The binder covers a surface made mostly of loops, with a few strand residues, on an antibiotic acetyltransferase from Gammaproteobacteria. Small and hydrophobic side chains lie there alongside exposed backbone and several charged groups.

Target sequence: MYNNTLLYNSNIGRHTYIQRNCTILNTSIGRYCSIAESVKMGLGKHPVSEYISTHPFCYGKNSIHWLSKSCPPPDSHTFEETKRIMIGHDVCLGANTVILDGVTVGNGAIIGAGSVVTKNIPPYAVAAGVPCKVLYYRFNDDTRNKLEKMKWWEKDYEELELILSEFKCPDSE

The starting design is a 71-residue minibinder with three helices: GSYYSKDYAKFVRENMALRIRFAEALMYGTKEEFKKEYEKFYDWRKKNGAPEKELKEFKEFYEELSDRRFN

Computed backbone of the complex, before any changes:
Amino acid sequence: MYNNTLLYNSNIGRHTYIQRNCTILNTSIGRYCSIAESVKMGLGKHPVSEYISTHPFCYGKNSIHWLSKSCPPPDSHTFEETKRIMIGHDVCLGANTVILDGVTVGNGAIIGAGSVVTKNIPPYAVAAGVPCKVLYYRFNDDTRNKLEKMKWWEKDYEELELILSEFKCPDSE
Amino acid sequence: GSYYSKDYAKFVRENMALRIRFAEALMYGTKEEFKKEYEKFYDWRKKNGAPEKELKEFKEFYEELSDRRFN
């Protein structure tokens, strides 16, 4: 059964979950992201209704290839009017968030539900609202740098278990 | 002044409902429907004590979005 989420001209990283009723246009999404229901990425001036996909999401690098085979993108002129959205790794997007074309959301950012994001969001920022504004950062500068160097989203489970057993995660809960 | 009242949960639910309606009208509504949801959200913010600077910022934000979406 398909969940009415549309992916078009988009790339989805491994271990990313995308819930129902999302519309994701011309977007790259990294690994370990949590995309809640009814998130809209890309407004665009040329709706892609004739390229509607109701297939379930594929995890990993191959999701974009599946969409290209089944639902090819519009001609290049159509996409020249919209800039690609870039979502980093370990990003959490709350339900009913809208992200405008060309926005970059940094690694580890958390966007509150119902936000309208028109500007870039820095890594590890917690941001929300209409308009979306940065409220605070998850971690201090040292911890953010450490996480960026570690790139845990690239590790397999065995490597992660070793790292977690030797490196206690910041106590954010 | 503080927004925090004894019924903080009600404030949060109403804010969330208005955010969702605003976003849905932006994505799927007509220009008139989007204006109507903006006005509801603006009035709600004013009723709940939003500073004049934030109300002005929200108005300018709405105008920018409406132009980008519907022009």

Every structure described here, and every gain, loss or tie, is a computational estimate rather than a measurement. Each mutant is made from, and compared with, the best design so far, called the parent. All edits are to the binder.

## Mutant 1

Does Phe22Leu + Tyr28Gly weaken the interaction with the target? Yes, it is predicted to. In the parent's first helix, Phe22 rests on the target's Val116 and Val130, while Tyr28 lies against target Lys40 and hydrogen-bonds to it. The mutant has no reliable pose to inspect. Losing either ring could matter, as could glycine's tendency to loosen a helix.

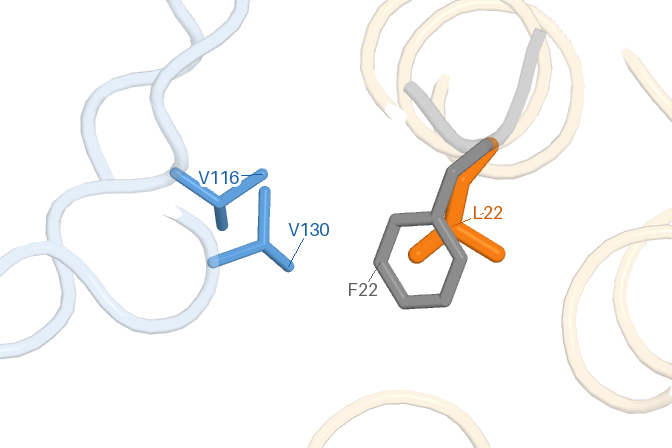
Phe22Leu beside target Val116 and Val130, with the old side chain in gray, the new in orange and target residues in blue. Each close-up shows one of several predicted models, with close polar atoms joined by dashes; the text follows the consensus of the predictions, so the two can differ.

## Mutant 2

Would Met27Trp hurt how the binder sticks? No, it is expected to help greatly. Met27, in the first helix, touches the target's Lys40, Leu43 and Val98. Tryptophan keeps these and also reaches Thr23, Met41, Gly42 and Val48, so its broad ring probably covers surface that methionine leaves open. Binder Arg68 also gains a hydrogen bond to the backbone of target Asp101. This mutant becomes the parent.

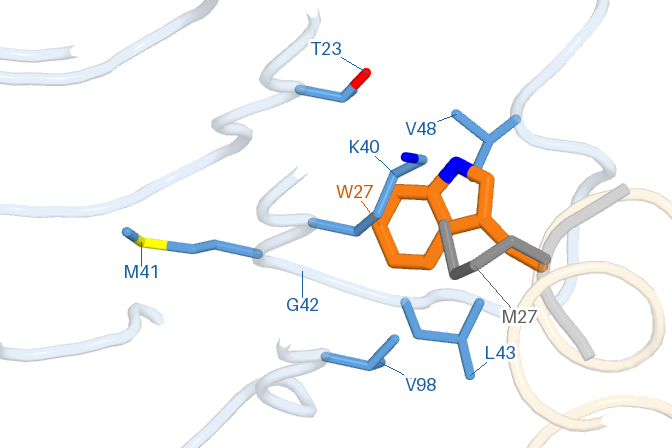
Met27Trp with target Thr23, Lys40, Met41, Gly42, Leu43, Val48 and Val98.

## Mutant 3

Is Trp27Met + Lys59Glu a gain, a loss or neutral for binding? A predicted loss. Methionine gives up the target's Thr23, Met41 and Gly42, and binder Arg68 loses a salt bridge with target Asp101. Position 59, in the third helix, has no lasting target contact as either residue. Given mutant 2, removing the tryptophan is the likelier cause.

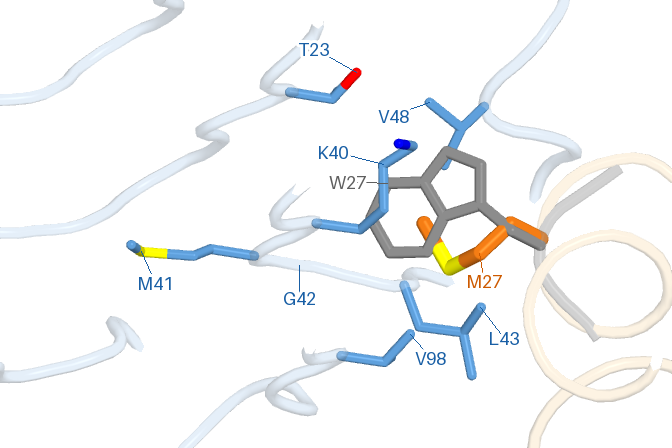
Trp27Met with target Thr23, Lys40 through Leu43, Val48 and Val98.

## Mutant 4

Can Trp27Ala out-bind the parent? No, it is predicted to fall far short. Of the patch that tryptophan covers, alanine touches only the target's Lys40. A methyl group apparently cannot span this surface.

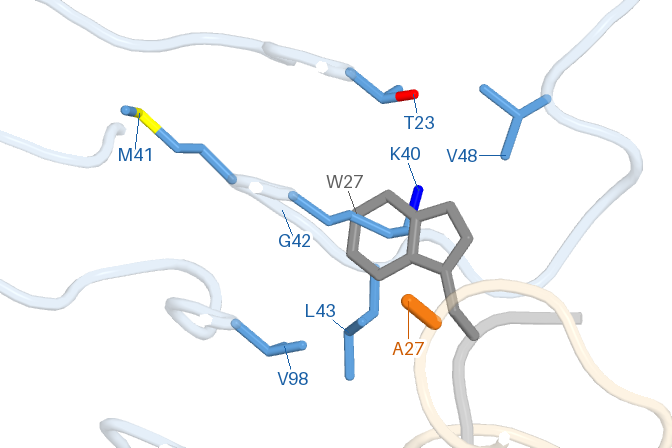
Trp27Ala with target Thr23, Lys40 through Leu43, Val48 and Val98.

## Mutant 5

Does Glu57Asp + Phe61Gln weaken the interaction? Yes, sharply, in the prediction. In the parent's third helix, Glu57 forms a salt bridge with target Lys133, and Phe61 sits on the target's Val116, Thr118, Val130 and Pro131. The mutant cannot be placed with confidence. Aspartate has less reach, and polar glutamine is a poor match for a largely hydrophobic patch, so either edit could be responsible.

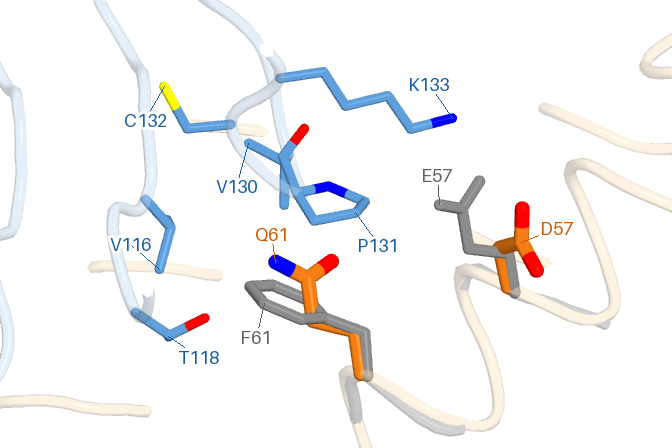
Glu57Asp + Phe61Gln overlaid on the parent's pose, with target Val116, Thr118, Val130, Pro131 and Lys133.

## Mutant 6

Would Ala23Val + Glu57Phe hurt binding? Yes, it is predicted to hurt badly. Binder Ala23, in the first helix, just grazes target Val98, and Glu57 pairs with target Lys133. No dependable pose emerges for the mutant. Branched valine may crowd the interface, and phenylalanine cannot form the salt bridge, but their effects are not separated here.

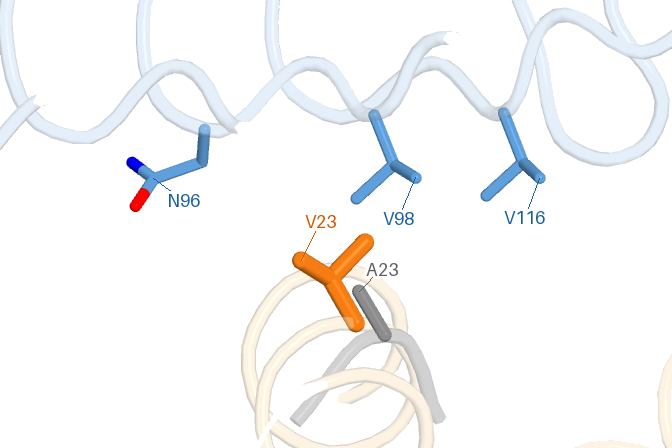
Ala23Val with target Asn96, Val98 and Val116.

## Mutant 7

Does Arg19Gln + Tyr28Glu count as a gain, a loss or neutral? A computed gain. Arg19, in the first helix, hydrogen-bonds to the backbone of target Ala113 and lies against Gly114 and Val130. Glutamine keeps all this and adds a hydrogen bond to the Gly114 backbone, which may suit an amide able to both donate and accept.

Glu28 gives up tyrosine's contact with target Lys40, and binder Trp27 slips off target Val98. Neither edit is tested alone, and both carry forward in the new parent.

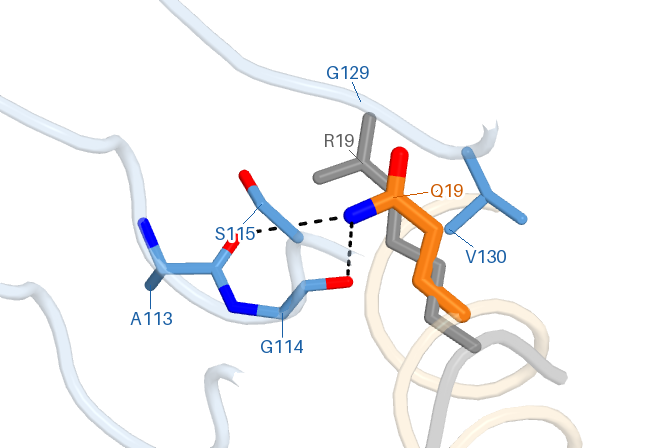
Arg19Gln with target Ala113, Gly114, Ser115, Gly129 and Val130.

## Mutant 8

Can Ala23Phe out-bind the parent? No, its predicted binding is far weaker. Binder Ala23 brushes the target's Asn96, Val98 and Val116, and with phenylalanine there the pose becomes uncertain. The light contact probably marks a gap too tight for a ring, which also fits the result with valine in mutant 6.

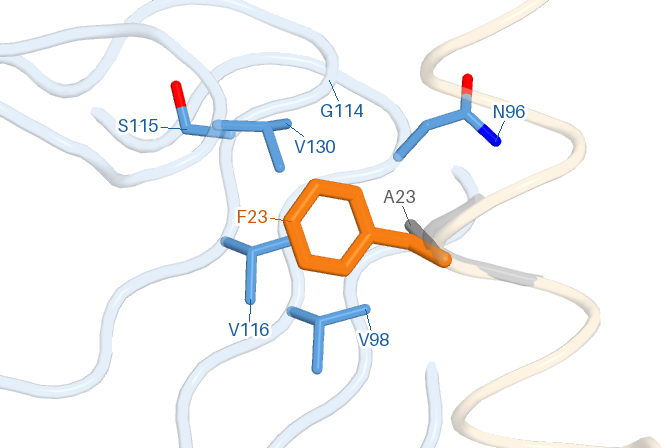
Ala23Phe overlaid on the parent's pose, with target Asn96, Val98, Val116 and Val130.

## Mutant 9

Does Phe22Ser + Leu26Arg weaken the interaction? Yes, the modelled loss is large. Both positions are in the first helix, where Phe22 covers the target's Val116 and Val130 and Leu26 meets target Leu43. The mutant yields no trustworthy pose. Replacing these hydrophobic side chains with a small polar one and a charged one plausibly spoils the packing, though each edit's share is unknown.

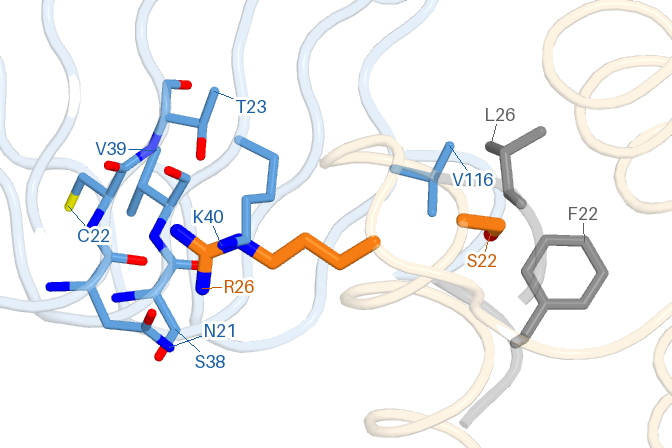
Phe22Ser + Leu26Arg overlaid on the parent's pose, with target residues including Thr23, Lys40 and Val116.

## Mutant 10

Would Gln19Met + Arg68Asp hurt how the binder sticks? Yes, it is expected to hurt a great deal. Methionine lies against the target's Gly114, Gly129 and Val130 but lacks glutamine's hydrogen bonds to the Ala113 and Gly114 backbone. In the third helix, Arg68 rests on target Leu100 and pairs with Asp101, whereas aspartate only skims target Lys45 and may be repelled by Asp101.

Binder Leu65 also leaves target Leu100. Binder Arg69 gains a hydrogen bond to the backbone of target Gly44, apparently too little to compensate.

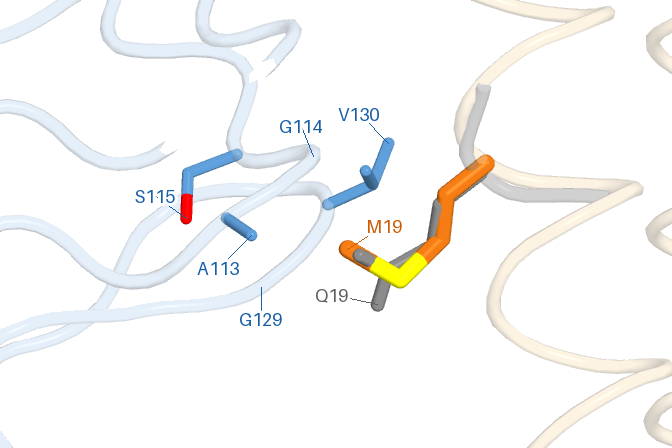
Gln19Met with target Ala113, Gly114, Ser115, Gly129 and Val130.

## Mutant 11

Is Ala9Glu + Glu24Gly a gain, a loss or neutral? A predicted gain. Both edits are in the first helix. Position 9 makes no persistent target contact before or after, and glycine drops Glu24's faint touch on target Asn96. The contacts do not explain the improvement. Both edits pass into the new parent.

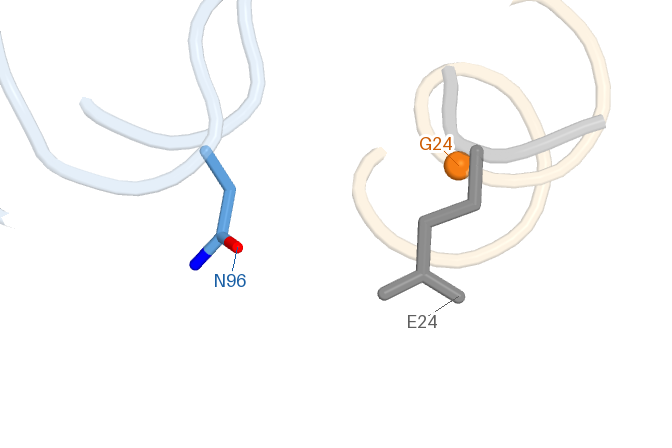
Glu24Gly beside target Asn96.

## Mutant 12

Can Glu28Tyr + Arg69Leu out-bind the parent? No, the prediction is roughly a tie, and the parent stays. Tyrosine restores packing and a hydrogen bond with target Lys40, while leucine, in the third helix, touches target Leu43 as arginine does.

Elsewhere, binder Leu65 leaves target Leu100, Arg68 loses its hydrogen bond to the target's Asp101 backbone, and the backbone of binder Asn71 loses one to target Lys45. The gains and losses may cancel.

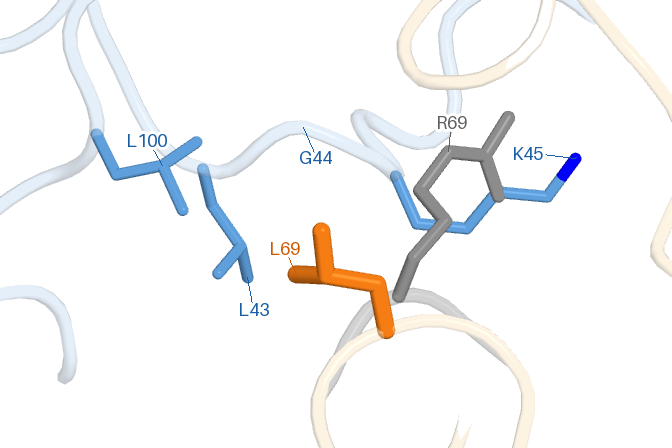
Arg69Leu with target Leu43, Gly44, Lys45 and Leu100.

## Mutant 13

Does Ile20Phe weaken the interaction? No, predicted binding is essentially unaffected. Ile20, in the first helix, lies against target Asn96, and phenylalanine extends the contact to Ala113 and Gly114. Binder Arg69 picks up target Pro47, while Asn71 loses its backbone hydrogen bond to target Lys45. There seems to be room for a ring but no net benefit, so isoleucine stays.

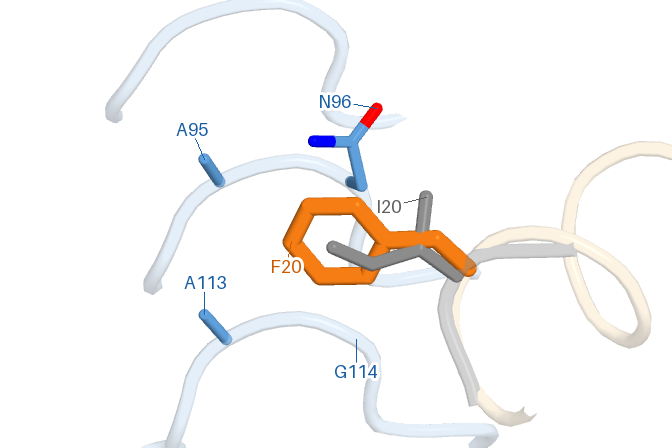
Ile20Phe with target Ala95, Asn96, Ala113 and Gly114.

## Mutant 14

Would Glu28Tyr + Phe41Met hurt binding? Yes, it is predicted to. Tyrosine again lies against target Lys40 and hydrogen-bonds to it, and methionine keeps Phe41's contact from the second helix to target Val130. However, binder Gln19 loses its hydrogen bond to the target's Ala113 backbone, and Asn71 loses its bond to target Lys45. Since Tyr28 also appears in a tie, the flexible methionine is the likelier cause, though this is not isolated.

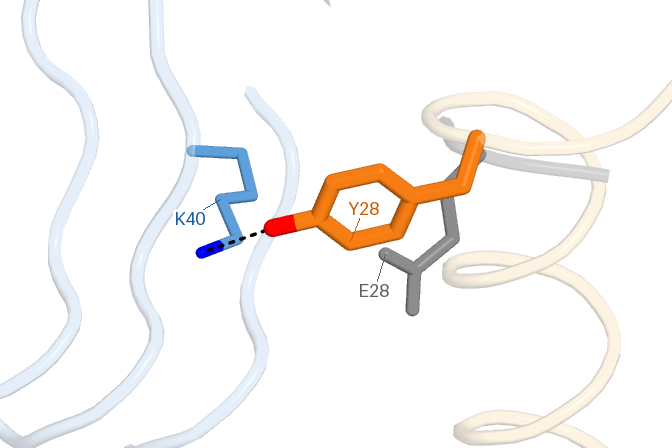
Glu28Tyr beside target Lys40.

## Mutant 15

Is Trp27Tyr + Arg69Asp a gain, a loss or neutral? A large predicted loss. Tyrosine keeps the target's Thr23, Lys40 and Leu43 and adds Val98, but misses Leu25, Met41 and Gly42. Asp69 trades contact with target Leu43 for packing and a salt bridge with Lys45. Binder Leu65 leaves target Leu100, and Arg68 loses its hydrogen bond to the target's Asp101 backbone. A cost from the smaller ring fits the other results at position 27, but aspartate may contribute too.

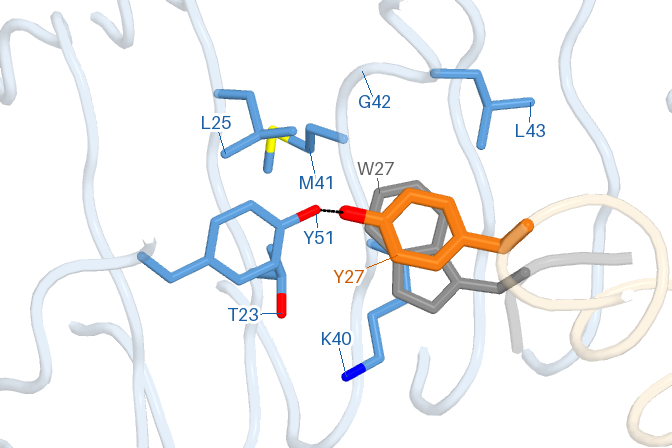
Trp27Tyr with target Thr23, Leu25, Lys40 through Leu43 and Tyr51.

## What the target wants from a binder

The best design is mutant 11, which carries Ala9Glu + Arg19Gln + Glu24Gly + Met27Trp + Tyr28Glu. Its modelled interface is confident, and its predicted binding is far better than that of the starting design.

Final sequence: GSYYSKDYEKFVRENMALQIRFAGALWEGTKEEFKKEYEKFYDWRKKNGAPEKELKEFKEFYEELSDRRFN

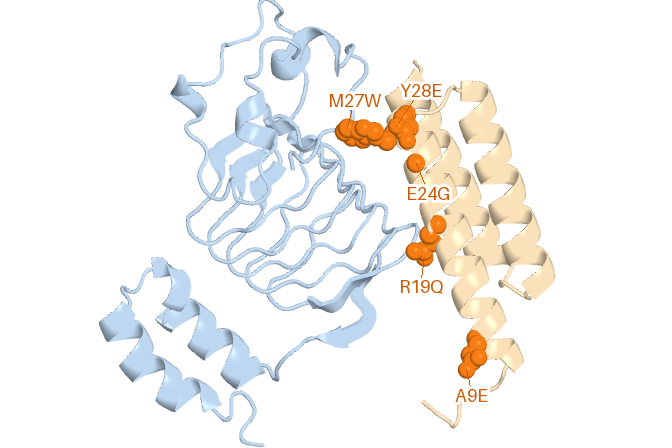
The final complex, with the target in pale blue, the binder in pale orange and side chains that differ from the start as orange spheres.

The predictions most clearly favor a broad tryptophan at binder position 27, covering the target's Thr23, Leu25 and Lys40 through Leu43, and a small alanine at position 23. Position 20 accepts isoleucine or phenylalanine, and position 28 need not touch the target.

The remaining preferences rest on paired edits and are less certain. The predictions favor phenylalanines at binder positions 22, 41 and 61 around target Val130, and Leu26 against target Leu43. Among polar contacts, they favor binder Gln19 bonding to the target's Ala113 and Gly114 backbone, Glu57 opposite target Lys133, and Arg68 opposite target Asp101.

They argue against shrinking position 27, enlarging position 23, putting polar side chains on the hydrophobic patches, or disrupting those salt bridges.